On the target, a PRD domain-containing protein from Staphylococcus, the binder covers a patch of helices and adjoining loops where leucine, valine and aromatic side chains lie among arginines, lysines and histidines. All structures and binding effects described here are predicted by computation, with no experimental measurement behind them.

Target sequence: MDYTRLIIISTLPKDEIGFIAMHIVNASLDENIANIYEITKIIKSMLDIVRYHFNLAINEDELNYSRFMTHLKFFSQRLISHQSLNEVTDESLLEALKQKHAKSDACVDKIADFLLKHYHHQLSNDERVYLILHIARLLK

Starting binder sequence: MSSSSKRRLIRKIIKELIKDGGGNSYVRELRLELIELIRKIEDGDEDSDIDEDDLADILILVKIMKNMPPEEKIEILEDLIEEFRRKSQ

Predicted complex (target, then binder):
């Protein structure tokens, strides 16, 4: 924890502390406060989908959850910024990965429906591969 | 399973890591550290608990990582380095 940031936060008006703290903490991500709030909402929604799909305990493995949430953060940042990964994955690789990780893929389908319905975002092949792999690694 | 299949996947992962010359100096340091760890497994340390299925997934992850910003590359590389260290004797 950065002690300098804590000092700055403690000297600000209390009802503004949340917005300024998020801006200061997120300086390395180059995101504004409104984007941080939206990113947090998307992360929470996707994490809830994964937890309920697999019936995971909230504190099953804090280290694994922390790493998974960090990757969901990067995914959500790209989504909010309307950035896409360059297409690397062809259809045959995606289909092989879907078969190999069928349980993770089923969960990704639920995430895909959520993102389409609420954010009008269709997952690309690379985005599906990204989510399938990180969910599969979480479940290990 | 076959140790030759594991070695082939390991060589592919190393090849992909070498091809990705981009990123800042810290990304390059992590990439080189990961390559060194993986080569120790290839050089005959059969005590590794990383199975062939994990290596195949890691290869795909390394391929898609090329298009990511440095911050995300760092997280992926650090996760992989920790996994290889934990499973290497």
């Amino acid at each position: 924890m950065d002690y300098t940031r804590l000092i700055i936060i403690s000297t600000l008006p209390k009802d503004e502390i949340g917005f300024i703290a998020m801006h200061i903490v997120n300086a390395s991500l180059d995101e504004n406060i409104a984007n941080i709030y939206e990113i947090t909402k998307i992360i929470k929604s996707m994490l809830d989908i994964v937890r309920y799909h697999f019936n995971l305990a909230i504190n099953e493995d804090e280290l694994n959850y922390s790493r998974f949430m960090t990757h969901l953060k990067f995914f959500s940042q790209r989504l909010i910024s309307h950035q896409s990964l360059n297409e690397v994955t062809d259809e045959s690789l995606l289909e092989a990965l879907k078969q190999k990780h069928a349980k993770s893929d089923a969960c990704v389908d639920k995430i895909a429906d959520f993102l389409l319905k609420h954010y009008h975002h269709q997952l690309s092949n690379d985005e599906r591969v990204y989510l399938i792999l990180h969910i599969a690694r979480l479940l290990k | 399973m076959s140790s030759s299949s594991k070695r082939r996947l390991i060589r592919k992962i190393i090849k992909e890591l070498i091809k990705d010359g981009g990123g800042n100096s810290y990304v390059r340091e992590l990439r080189l550290e990961l390559i060194e760890l993986i080569r120790k497994i290839e050089d005959g340390d059969e005590d590794s608990d990383i199975d062939e299925d994990d290596l195949a997934d890691i290869l795909i992850l390394v391929k898609i990582m090329k298009n990511m910003p440095p911050e995300e590359k760092i997280e992926i590389l650090e996760d992989l380095i920790e996994e290889f260290r934990r499973k290497s004797q």

The binder, an 89-residue miniprotein, meets this surface with its third and fourth helices and the loop between them. Each design is made from, and compared with, the best one so far, called the incumbent. Mutations are always in the binder.

## Design 1: position 71

With aspartate in place of Glu71, predicted binding is unchanged. Both residues, on helix 4, rest against the target's Phe74, so the shorter side chain appears to reach far enough. The starting design remains the incumbent.

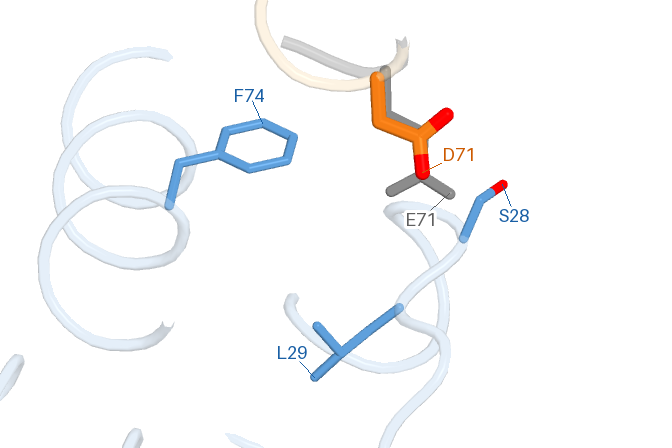
Aspartate in place of Glu71 near the target's Ser28, Leu29 and Phe74, with the old side chain gray, the new one orange and target residues blue. These views use one predicted model apiece and draw its polar contacts as dashes; only those that persist from model to model count as bonds in the text.

## Design 2: position 57

Leucine in place of Asp57 is computed to be strongly unfavorable and is discarded. The aspartate, on helix 3, forms a salt bridge with the target's Lys100 and a hydrogen bond to His101, while lying against His101 and Leu133. Leucine is similar in shape and preserves the packing, but its hydrocarbon tip can make neither polar interaction, which probably explains the loss. Nearby, the binder's Asp53 trades its backbone hydrogen bond to Lys100 for a salt bridge, evidently without compensating.

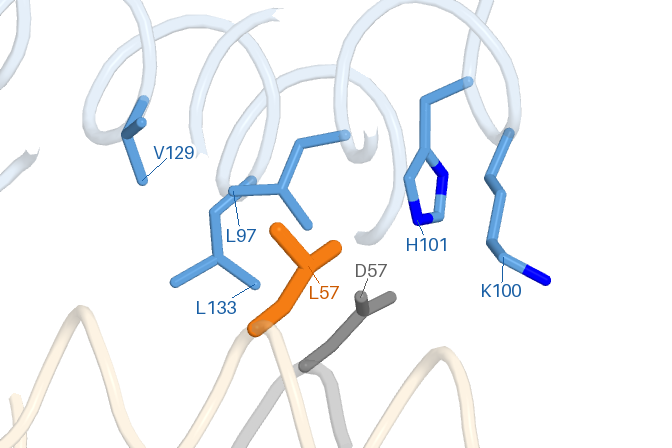
Leucine in place of Asp57, with the target's Leu97, Lys100, His101, Val129 and Leu133.

## Design 3: position 79

Computed binding goes up with glutamate in place of Asp79, and this design becomes the incumbent. Either residue, on helix 4, packs against the target's Arg67 and hydrogen-bonds to His71, but the salt bridge moves from Arg67 to Arg137. The extra methylene group plausibly lets the carboxylate reach Arg137 while the side chain stays in touch with its earlier partners.

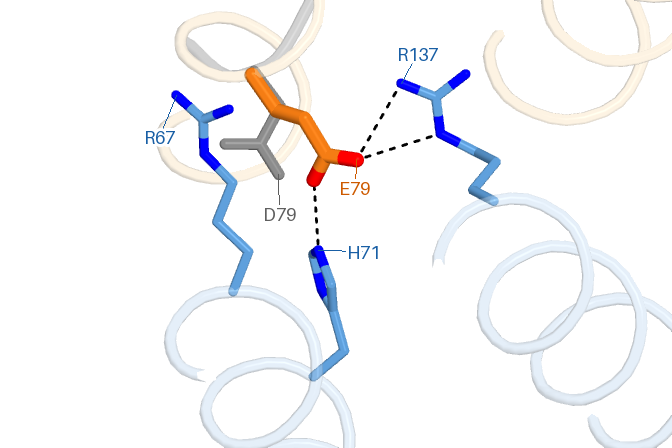
Glutamate in place of Asp79, with the target's Arg67, His71 and Arg137.

## Design 4: positions 64 and 67

A design with leucine in place of Ile64 and glutamine in place of Asn67, both on helix 3, outperforms the incumbent in silico and replaces it. Isoleucine touches the target's Val129 and Tyr130; leucine, which branches farther from the backbone, keeps Tyr130 and exchanges Val129 for Val88 and Asp126.

Asparagine lies against the target's Leu85 and hydrogen-bonds to the backbone of Asn86. The longer glutamine retains these contacts, adds hydrogen bonds to the Glu87 backbone and to Asp126, and also packs against Glu87. An amide suits such a loop because it can both donate and accept hydrogen bonds. A closer fit to the loop may account for the gain, but neither mutation is tested alone, so the credit belongs to the pair.

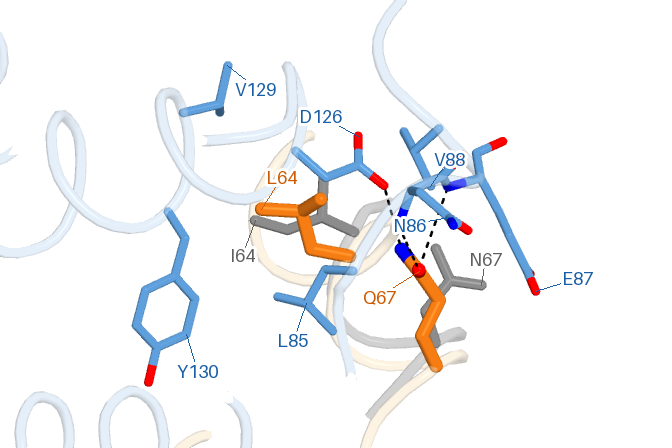
Leucine in place of Ile64 and glutamine in place of Asn67, with the target's Leu85 to Val88, Asp126, Val129 and Tyr130.

## Design 5: positions 37 and 39

Alanine in place of Leu37, together with glutamine in place of Arg39, is predicted to be harmless. These helix 2 positions make no lasting contact with the target before or after, consistent with the lack of effect. The incumbent stays.

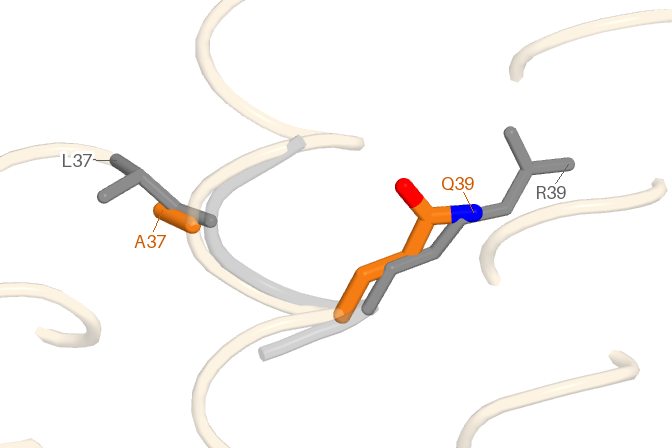
Alanine in place of Leu37 and glutamine in place of Arg39, with no target residue close enough to be drawn.

## Design 6: positions 76 and 79

With tyrosine in place of Ile76 and glutamine in place of Glu79, predicted binding is reduced, and both mutations are dropped. Isoleucine only grazes the target's His71, whereas tyrosine lies against His71 and His134 and hydrogen-bonds to the latter. Glutamine keeps glutamate's contacts with Arg67 and His71 but, being neutral, loses the salt bridge to Arg137.

The missing charge may outweigh the new aromatic contacts, or the bulky ring may disturb the fit, since the binder's Leu64 and Gln67 also lose contact with the target's Val88 and Glu87, respectively. The paired mutations leave the cause open.

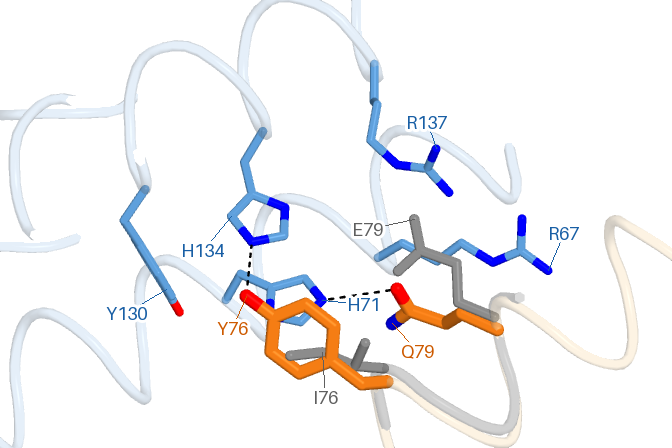
Tyrosine in place of Ile76 and glutamine in place of Glu79, with the target's Arg67, His71, Tyr130, His134 and Arg137.

## Design 7: positions 68 and 82

Tryptophan in place of Met68 and aspartate in place of Glu82 leave computed binding about level, so the incumbent stands. In the connecting loop, flexible methionine touches the target's Leu85 and Tyr130, while the rigid tryptophan touches only Tyr130. Aspartate preserves the salt bridge to the target's Arg67. Elsewhere, the binder's Leu64 loses packing and its Glu83 gains a salt bridge to the target's Lys140, so losses and gains may cancel.

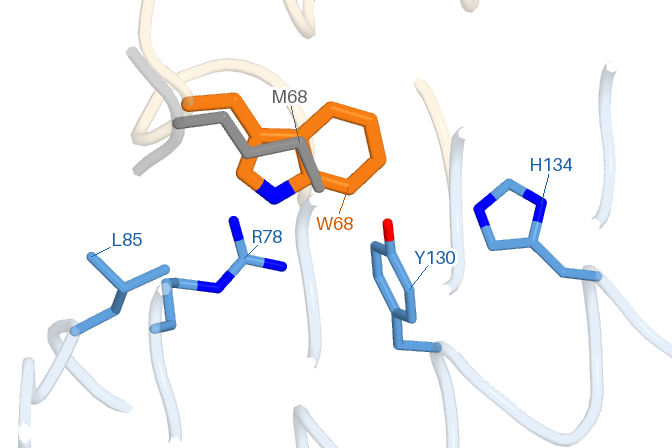
Tryptophan in place of Met68, with the target's Arg78, Leu85, Tyr130 and His134.

## Design 8: position 83

Aspartate in place of Glu83 makes no appreciable difference in silico and is not retained. Either acid on helix 4 pairs with the target's Arg137, whose long, flexible side chain can presumably accommodate both lengths.

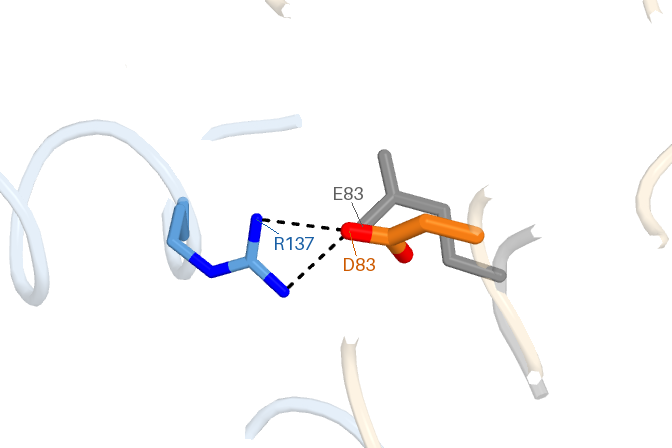
Aspartate in place of Glu83, with the target's Arg137.

## Design 9: position 60

Predicted binding holds steady with threonine in place of Ile60. Isoleucine, on helix 3, meets the target's Leu97 and Leu133; the smaller, more polar threonine reaches only Leu133. The Leu97 contact therefore seems dispensable. Isoleucine stays in the incumbent.

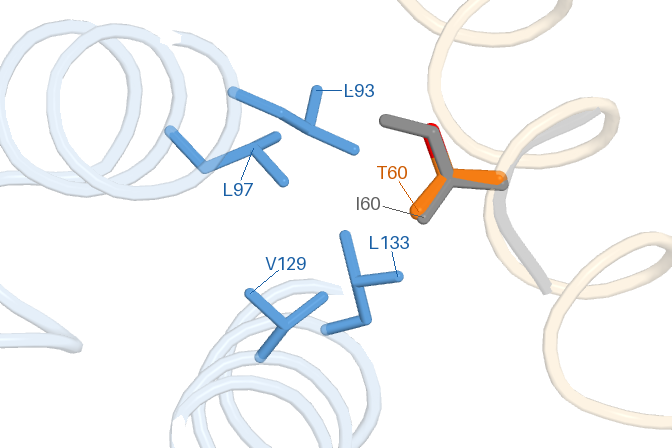
Threonine in place of Ile60, with the target's Leu93, Leu97, Val129 and Leu133.

## Design 10: positions 43 and 61

The combination of serine in place of Asp43 and methionine in place of Leu61 is computed to be neutral and is set aside. Position 43, on helix 2, has no persistent target contact with either residue. On helix 3, leucine leans on the target's His134 and methionine on Arg137, apparently an even exchange of packing partners.

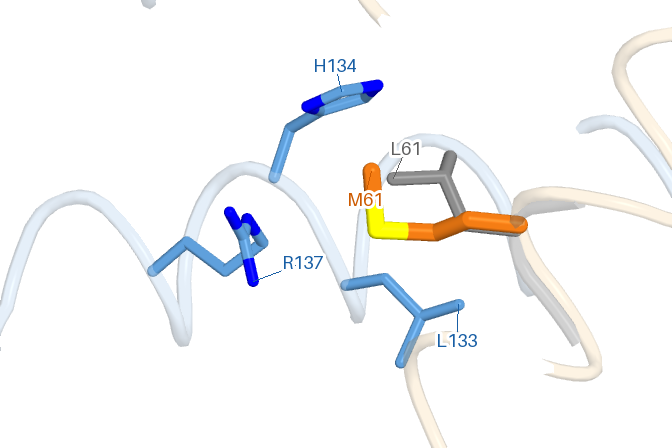
Methionine in place of Leu61, with the target's Leu133, His134 and Arg137.

## Design 11: position 53

Glycine in place of Asp53 is predicted to be harmless, though not helpful, and the incumbent is kept. Removing this helix 3 side chain ends its packing against the target's Lys100, yet the backbone hydrogen bond to that lysine survives. An interaction made by the main chain can outlast the side chain itself.

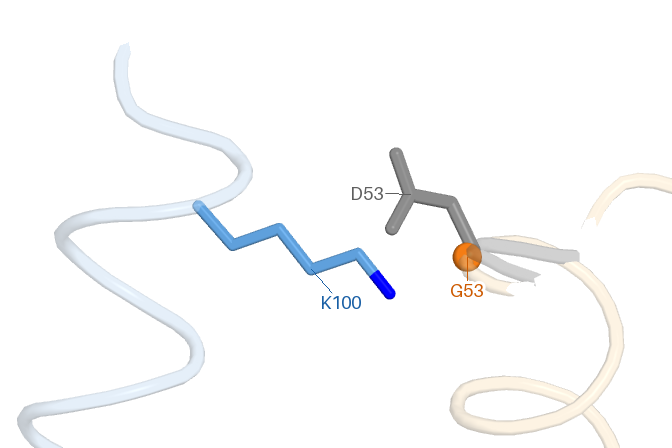
Glycine in place of Asp53, with the target's Lys100.

## Design 12: positions 19 and 83

With arginine in place of Lys19 and aspartate in place of Glu83, the design matches the incumbent in silico without displacing it. Neither basic residue on helix 1 holds a contact with the target, and aspartate again maintains the salt bridge to the target's Arg137, in agreement with design 8.

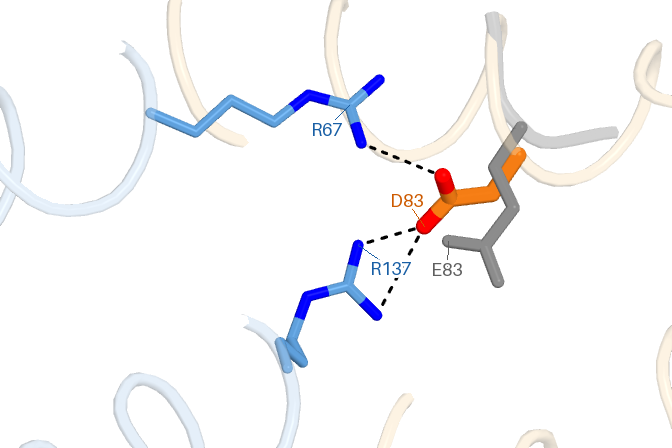
Aspartate in place of Glu83, with the target's Arg67 and Arg137.

## Design 13: positions 71 and 72

Computed binding goes down with arginine in place of Glu71 and leucine in place of Glu72, and neither is carried forward. Arginine gives up the contact with the target's Phe74. Glu72 lies against Phe74, forms a salt bridge with Arg78 and hydrogen-bonds to Tyr130; leucine touches both rings but makes neither polar interaction.

As at position 57, hydrocarbon seems a poor substitute for a well-paired carboxylate. However, the charge reversal at position 71 could also contribute, and the two mutations are not separated.

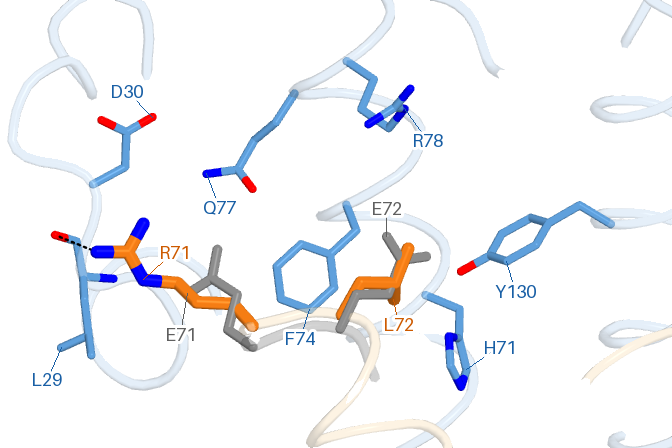
Arginine in place of Glu71 and leucine in place of Glu72, with target residues including His71, Phe74, Gln77, Arg78 and Tyr130.

## Design 14: positions 69 and 82

Serine in place of Pro69 and glutamine in place of Glu82 produce no clear change in predicted binding, leaving the incumbent as it is. The loop proline has no stable target contact, and serine merely brushes the target's Phe74. Glutamine turns the salt bridge with the target's Arg67 into a hydrogen bond, which may suffice here, although a regained salt bridge between the binder's Glu83 and the target's Lys140 could mask a cost.

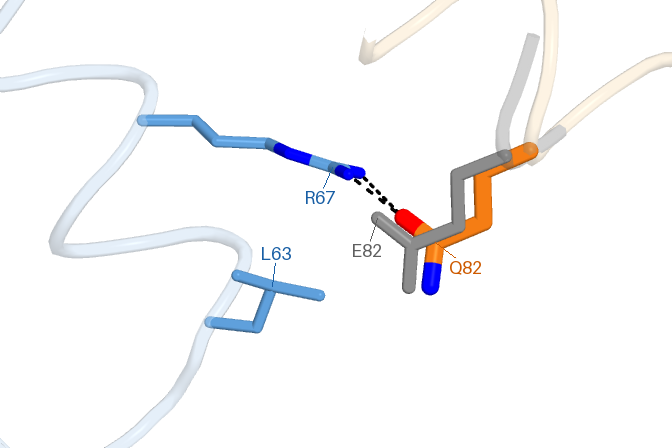
Glutamine in place of Glu82, with the target's Leu63 and Arg67.

## Design 15: position 80

Phenylalanine in place of Leu80 is computed to be neither favorable nor unfavorable and is not adopted. Leucine, on helix 4, scarcely reaches the target's Arg137, whereas the ring settles against it. Aromatic rings often pair well with arginine, and the contacts do not explain why no benefit appears.

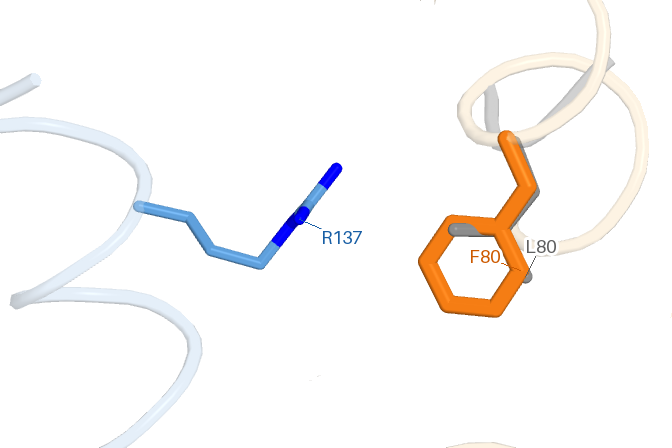
Phenylalanine in place of Leu80, with the target's Arg137.

## Design 16: position 71

With threonine in place of Glu71, predicted binding is again unchanged, and the incumbent remains. Threonine rests against the target's Phe74, as glutamate and aspartate do, suggesting that this contact needs no negative charge.

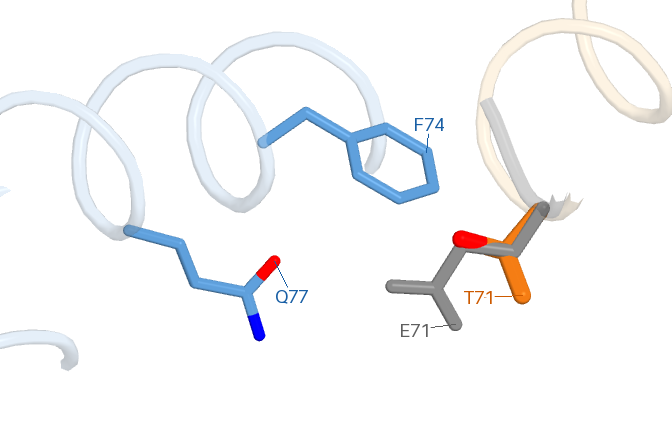
Threonine in place of Glu71, with the target's Phe74 and Gln77.

## Design 17: position 56

Glutamate in place of Ala56 performs on a par with the incumbent in silico and is left out. Alanine, on helix 3, makes only glancing contact with the target's Lys100, while glutamate forms a salt bridge to it. That lysine already pairs with the binder's Asp57, so another acid may add little. The binder's Gln67 also loses its hydrogen bond to the target's Glu87 backbone.

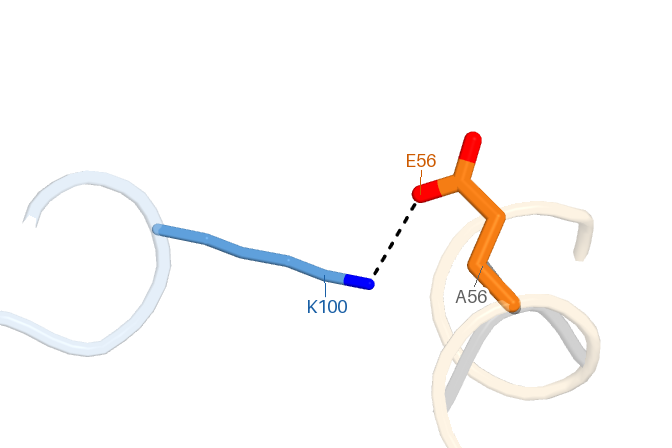
Glutamate in place of Ala56, with the target's Lys100.

## The resulting binder

The best design overall is design 4, which carries leucine in place of Ile64, glutamine in place of Asn67 and glutamate in place of Asp79. Its predicted binding is greatly improved over the start, and its interface is modelled with confidence.

Final binder sequence: MSSSSKRRLIRKIIKELIKDGGGNSYVRELRLELIELIRKIEDGDEDSDIDEDDLADILILVKLMKQMPPEEKIEILEELIEEFRRKSQ

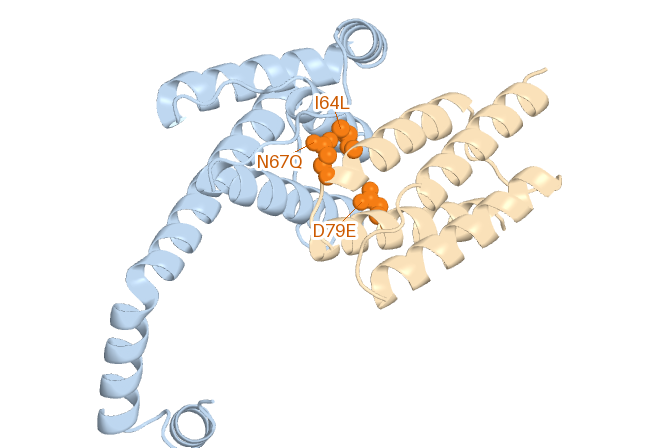
The whole final complex, with the target pale blue, the binder pale orange and the side chains that differ from the start as orange spheres.

## What the target asks of a binder

The predictions favor carboxylates placed where they can both pair with a basic residue and accept a hydrogen bond. The binder's Asp57 does this with the target's Lys100 and His101, and Glu79, preferred over aspartate, does so with Arg137 and His71. Glu72 has the same arrangement with Arg78 and Tyr130, though its role is inferred only from a double mutation. Between these acidic sites, the predictions favor the pairing of a hydrophobic Leu64, against the target's Val88 and Tyr130, with the long amide of Gln67, reaching the target's loop backbone and Asp126.

Other binder positions look more permissive: 53 accepts glycine, 60 threonine, 71 aspartate or threonine, and 83 either acid. Extra contacts from position 56 or 80 bring no computed gain. The change most clearly to avoid is a hydrophobic replacement for Asp57. The predictions also disfavor arginine at 71 combined with leucine at 72, and tyrosine at 76 combined with loss of the charge at 79.